The target was an HTH iclR-type domain-containing protein from Myxococcota.

Target sequence: MTTHKRTTSEEAIALLGSVHELSRANLPIDLGVLAGRLGWGVGRVIRVLSHLEKKGLADRGRCRLSLAGLAVATMLEASRATAAA

Its site was mostly helical, with a stretch of hydrophobic side chains bordered by short loops and several charged residues. The binder was a helical minibinder of 71 residues.

Starting design: RKKRYRKRIRELLDRLARRNGGGAAVAEVQTAYDEEEEVTEEELEFLLSFLSAFARNPNAIISIARYWLSD

Predicted structure:
């Protein structure tokens, strides 16, 4: 069933990056922290995180990236740095 | 099948690490990959596909990621 609330690629990229930053900093990764960092409601965080899990990029139960998610996050971060603008 | 995917992924990571533009990001992935023993075959297949696409077109990675992340 197609929902009215679709997850955009921009939302997915933003959450992926936030989870990655918390993981690298050894900070607690939880829904409230992610919501605060992104300026989103917790429901929006849950929706986008579920989308990432469907794509195999996140582990919702542990609120962390999978290995595939880490690869995508790091490569996107590197590309953004070189694209400068 | 996992052994073949793991070998090809390591070869790609080694190749990408030799490139100036990707070294730090690739090293982070290599470290996580070496530490993670319980990787599903599906995840390995995705990693191989994604890393191969990145190696072919490093400048297109944002567009590739947007496609794969689209709903």

At the start, binder helices 2, 3 and 4 lay against the target helix carrying L67, V72, M75 and L76, and the end of helix 4 reached target H51, K55 and L57. All structures, gains, losses and neutral effects described here were computational estimates, not measurements. Each mutant was made from the working design, the best one up to that point, and compared with it.

## Mutant 1: F46→L + I61→L + W68→F + D71→Q

In binder helix 3, F46 had rested against target L57, A68 and V72. In helix 4, I61 had touched target M75, and W68 had made a backbone hydrogen bond to target K55. The terminal D71 had lain against target H51.

The mutant ranked better and became the working design. L46 met target G56 and A68, L61 stayed on M75, and Q71 only grazed H51 and K55. F68 kept the backbone bond and added packing against target K55 and L57. Its smaller ring may have fitted there more easily, but no single edit could be credited.

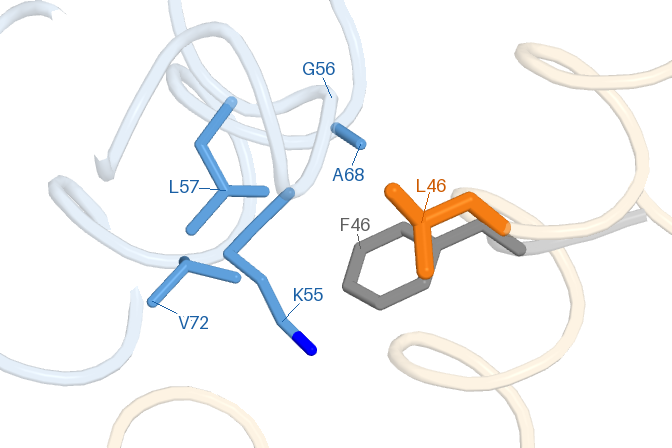
F46→L beside target G56, L57, A68 and V72, with the old side chain in gray, the new one in orange and target residues in blue. Only one of the repeated predictions is pictured each time, with dashes for its possible hydrogen bonds; the text counts only contacts that most of the models share.

## Mutant 2: E43→Q

Binder E43, in helix 3, had hydrogen-bonded to the backbone of target L67. The edit was predicted to improve binding and was kept. Q43 bonded to the backbones of target G56, L67 and A68, and also to S66. An amide can both donate and accept hydrogen bonds, which probably suited these backbone groups better than a carboxylate that only accepts them.

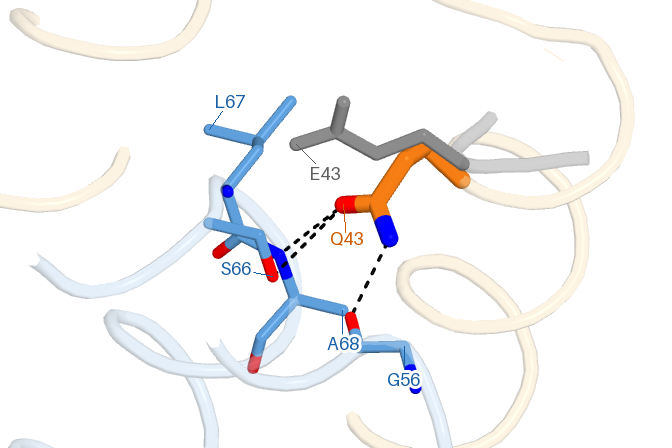
E43→Q with target G56, S66, L67 and A68.

## Mutant 3: L16→H + V39→I + A65→W + F68→E

Binder L16 in helix 1 and A65 in helix 4 had only brushed target M75 and V72, respectively. The loop residue V39 had touched target L67, and F68 had lain against target K55 and L57.

This mutant came out far behind in the prediction and was dropped. H16 made no steady contact, I39 stayed on target L67, and W65 reached L57 and V72. E68 retained only the backbone bond to K55. Losing the ring at 68 or crowding position 65 could each have contributed.

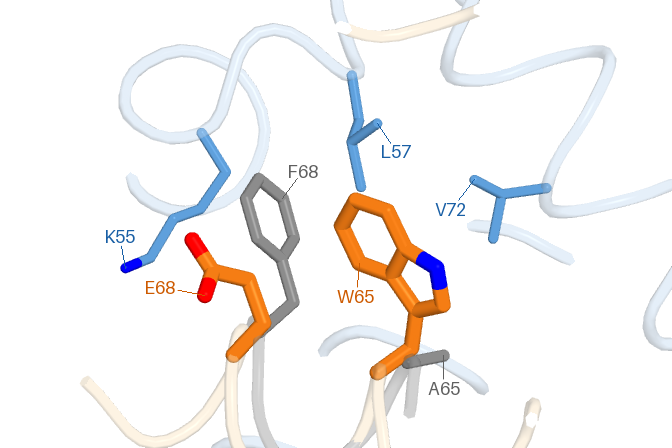
A65→W + F68→E with target K55, L57 and V72.

## Mutant 4: S70→A

Binder S70, at the end of helix 4, had made only glancing contact with target S9. The mutant ranked about the same, so serine stayed. A70 was equally peripheral, suggesting that the hydroxyl added little.

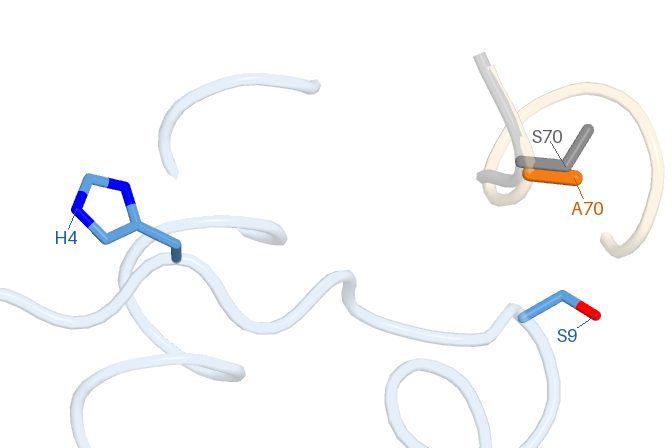
S70→A near target H4 and S9.

## Mutant 5: V39→P + L47→V + F54→W + F68→V

Binder V39 and the helix 3 residue L47 had both touched target L67. F54, farther along that helix, had met target M75, while F68 had covered target K55 and L57.

The modelled interaction got much weaker, and none of the edits was kept. P39 scarcely reached target L67, V47 touched L67 and A68, and W54 remained on M75. V68 kept the backbone bond but lost the ring's packing. Thinner contact at 39 and 68 was a plausible cause, though the effects could not be separated.

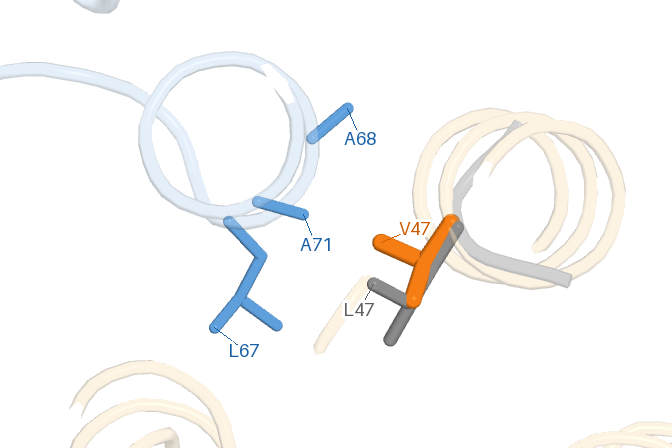
L47→V with target L67, A68 and A71.

## Mutant 6: F68→S

Here binder F68, whose ring had rested on target K55 and L57, was edited alone. The change was predicted to impair binding and was discarded. S68 preserved the backbone bond to K55 without the packing, as glutamate and valine had. This supported the inference that the phenyl ring itself mattered, probably by covering the leucine and the hydrocarbon part of the lysine.

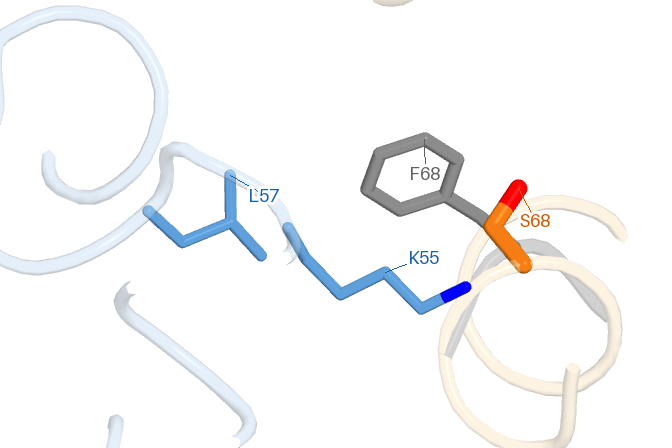
F68→S with target K55 and L57.

## Mutant 7: L16→Y + L51→K + F54→L + Q71→A

Binder L51 and F54, both in helix 3, had pressed against target M75, which L16 just reached. Q71 had lightly touched target H51 and K55.

The mutant ranked far worse and was set aside. The binder could not be placed reliably, so its new contacts were unknown. A lysine charge beside the hydrophobic target M75 was one possible cause.

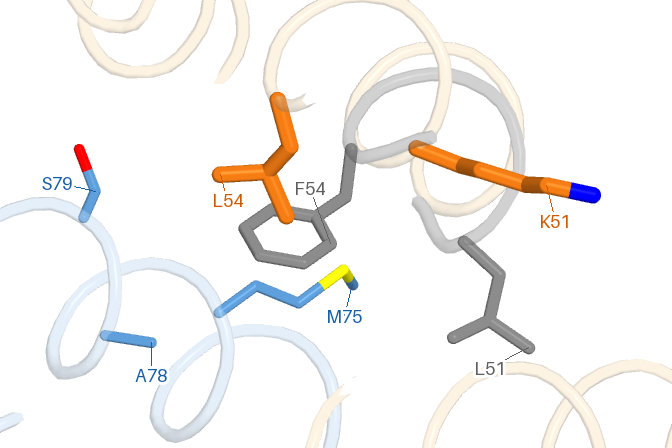
L51→K + F54→L with target M75, A78 and S79.

## Mutant 8: Q71→I

The binder's last residue, Q71, had skimmed target H51 and K55. Isoleucine came out behind in the prediction and was not adopted. I71 packed against target T7 and H51, and binder F50 and L69 gained contacts. However, binder L51, P58 and I62 lost theirs with target M75, S79 and L76, respectively. A closer fit at the tail may have shifted the rest of the interface unfavorably.

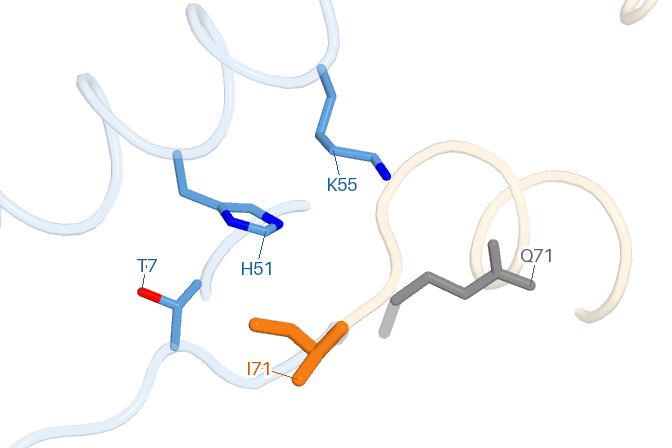
Q71→I with target T7, H51 and K55.

## Mutant 9: A65→R

The small binder residue A65, in helix 4, had barely reached target V72. With arginine the modelled interaction got weaker, so alanine remained. R65 met target S9, and binder F50 and I64 gained contacts, but binder L51 and L61 left target M75 and I62 left target L76. A bulky residue here may have disturbed the seating of helix 4, which would also fit mutant 3 and its tryptophan.

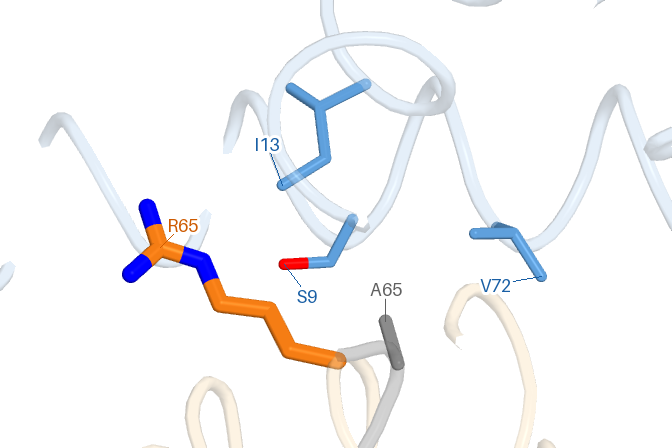
A65→R with target S9, I13 and V72.

## Mutant 10: L69→F

Binder L69, late in helix 4, had nestled among target S9, A12, K55 and L57, with a backbone hydrogen bond to H51. The edit was predicted to impair binding greatly and was dropped. F69 kept that bond and touched target S9, A12, I13, L52 and L57, while binder L51, P58 and I62 lost the same contacts as in mutant 8. The ring was probably too large to fit without displacing other parts of the binder.

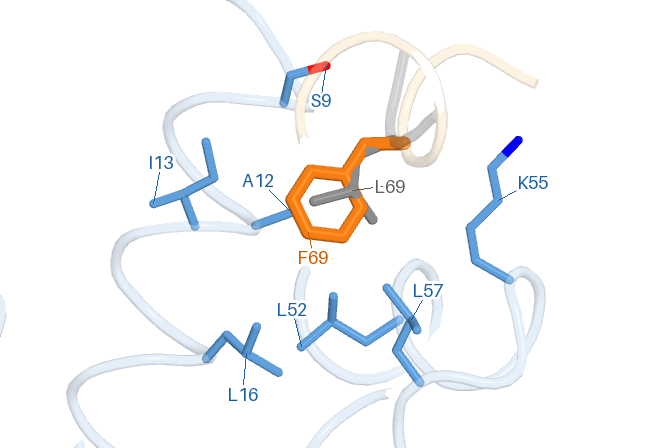
L69→F among target S9, A12, I13, L52, K55 and L57.

## Mutant 11: A24→L + Q43→E + L61→A + S70→N

Binder A24, in helix 2, had had no steady partner, and S70 had grazed target S9. Q43 had hydrogen-bonded to target G56, S66, L67 and A68, and L61 had rested on target M75 and L76.

The mutant ranked worse, leaving the working design unchanged. E43 touched target L67 and kept only the hydrogen bond to its backbone. A61 and N70 made faint contacts, and L24 no steady ones. Losing the amide at 43 likely hurt, given mutant 2, and shrinking position 61 may have added to the cost.

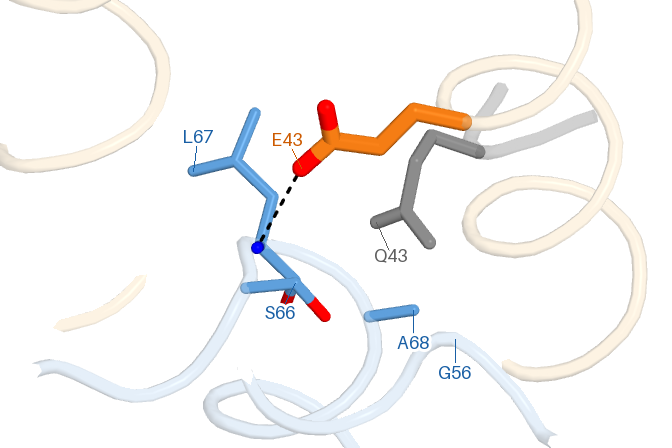
Q43→E with target G56, S66, L67 and A68.

## Mutant 12: L61→F

Binder L61, in helix 4, had lain against target M75 and L76. Phenylalanine came out ahead in the prediction and entered the working design. F61 kept both partners and added target V72. Neighboring binder I62 gained target S79 and R80, although L69 lost target L57. The broad ring appeared to cover this hydrophobic face more fully.

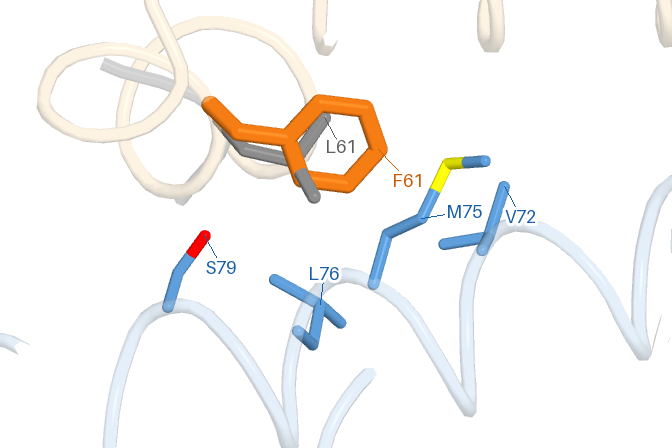
L61→F with target V72, M75, L76 and S79.

## Mutant 13: I62→V

Binder I62, also in helix 4, had touched target L76, S79 and R80. Predicted binding was essentially unchanged, and isoleucine was retained. V62 held target L76 and R80 but not S79, and binder F54 lost target A78. Those outlying contacts seemed to matter little.

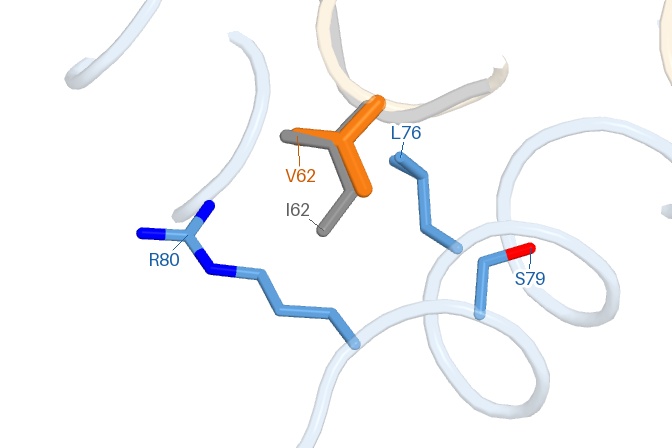
I62→V with target L76, S79 and R80.

## Mutant 14: R1→S

R1, at the binder's N terminus, had made no steady contact with the target. The mutant ranked better and was carried forward. S1 had no steady partner either, but binder E28, V29 and L69 gained packing against target R24, T74 and I13, respectively. Contacts at the edited position did not explain the result.

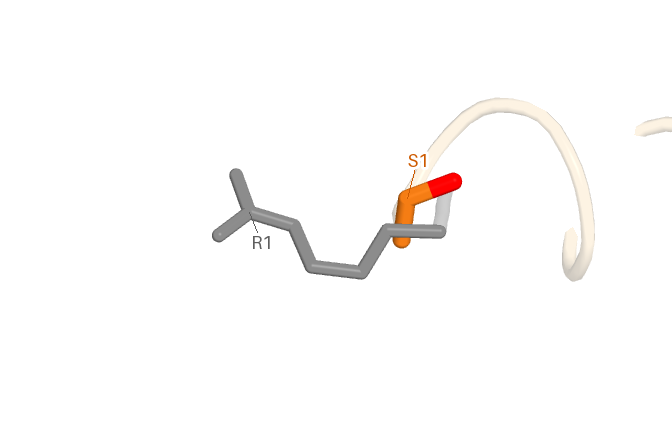
R1→S, with no target residue close enough to be drawn.

## Mutant 15: E28→D + L46→S + L47→W + R66→H

Binder E28, in helix 2, had formed a hydrogen bond with target H20 and a salt bridge with R24, also touching L70 and T74. L46 had met target G56 and A68, and L47 target L67. In helix 4, R66 had only brushed target S9, E10 and I13.

The modelled interaction got far weaker, and the edits were discarded. No dependable arrangement of the complex emerged. The shorter acid at 28, reduced hydrophobic surface at 46 or extra bulk at 47 might each have been responsible.

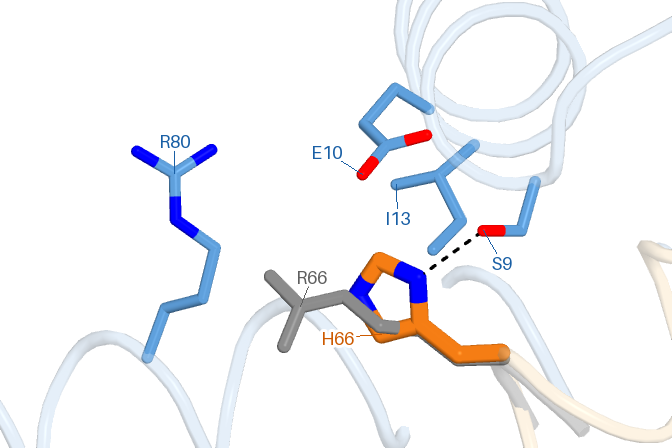
R66→H with target S9, E10, I13 and R80.

## Mutant 16: Y33→W

Binder Y33, in helix 2, had leaned on target L67. The mutant came out about level in the prediction, so tyrosine stayed. W33 touched the same leucine, while binder V29 lost target T74. Either aromatic ring apparently served here.

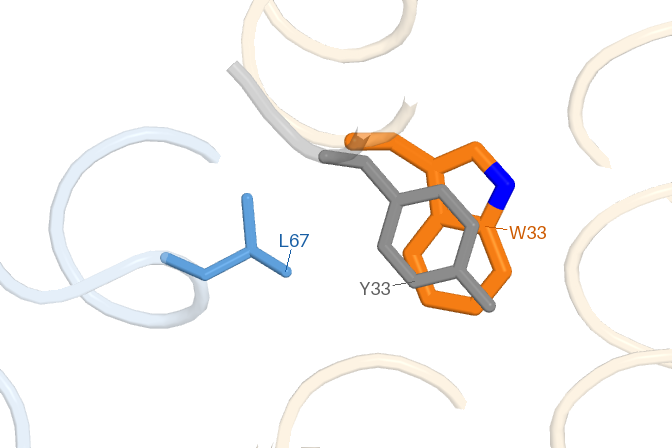
Y33→W with target L67.

## Mutant 17: F61→L

Binder F61 had spanned target V72, M75 and L76. Returning to leucine was predicted to impair binding, and phenylalanine was retained. L61 no longer reached target V72, and binder I62 and A65 lost target S79 and L76, respectively. This mirrored mutant 12 and strengthened the inference that the ring's reach was useful.

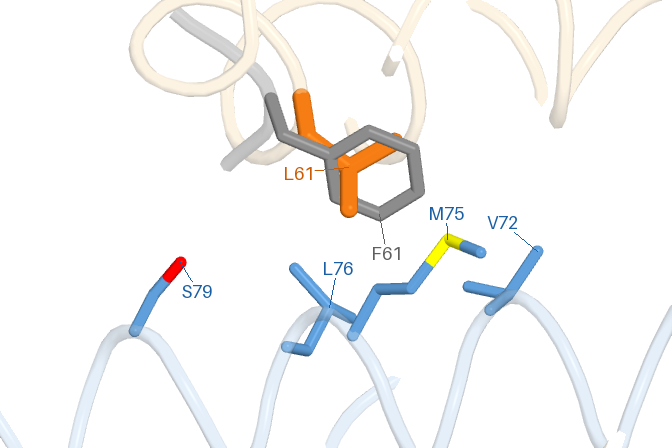
F61→L with target V72, M75, L76 and S79.

## Mutant 18: F50→M

Binder F50, in helix 3, had sat against target V72. The ranking hardly moved, and the edit was not kept. M50 made the same contact, suggesting that a sizeable hydrophobic side chain sufficed without being aromatic.

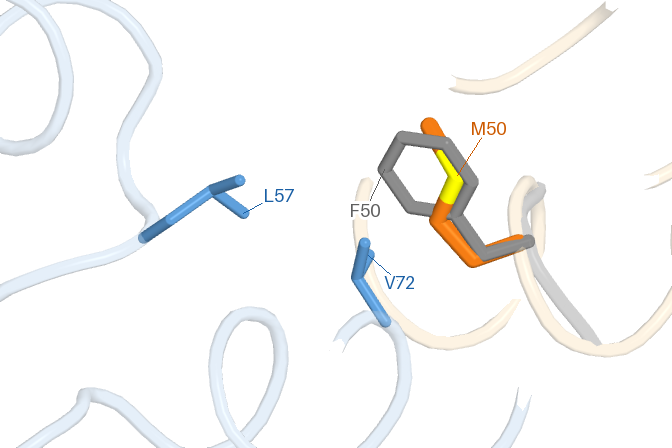
F50→M with target L57 and V72.

## The final design and what the predictions favored

The best design was mutant 14, which carried R1→S + E43→Q + F46→L + I61→F + W68→F + D71→Q relative to the start. It ranked far better than the starting design, and its interface was predicted with confidence.

Final design: SKKRYRKRIRELLDRLARRNGGGAAVAEVQTAYDEEEEVTEEQLELLLSFLSAFARNPNAFISIARYFLSQ

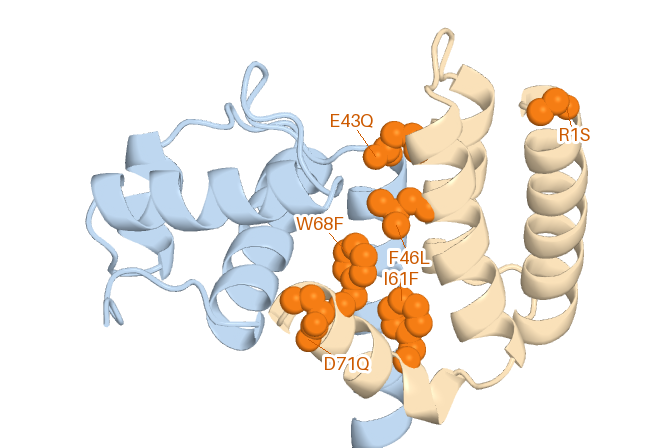
The whole final complex, with the target in pale blue, the binder in pale orange and side chains that differ from the start as orange spheres.

The predictions favored hydrophobic cover along the target helix from L67 to L76. Binder Y33, V39 and L47 gathered around target L67, while L46 met target A68, F50 target V72, and L51 and F54 target M75. At the polar edge, binder E28 paired with target H20 and R24, although it was never edited alone. Tryptophan at binder position 33, methionine at 50, valine at 62 and alanine at 70 were tolerated, and serine at 1 was favored for no evident structural reason.

The clearest preferences on the binder were glutamine at 43 to hydrogen-bond with the target backbone, phenylalanine at 61 across target V72, M75 and L76, and phenylalanine at 68 against target K55 and L57. Alanine at 65 and leucine at 69 outranked the larger residues tried there. The predictions argued against an acid at 43, smaller side chains at 61 or 68, extra bulk at 65 or 69, and isoleucine at 71. New local contacts tended not to pay when the binder lost existing packing around target M75 and L76.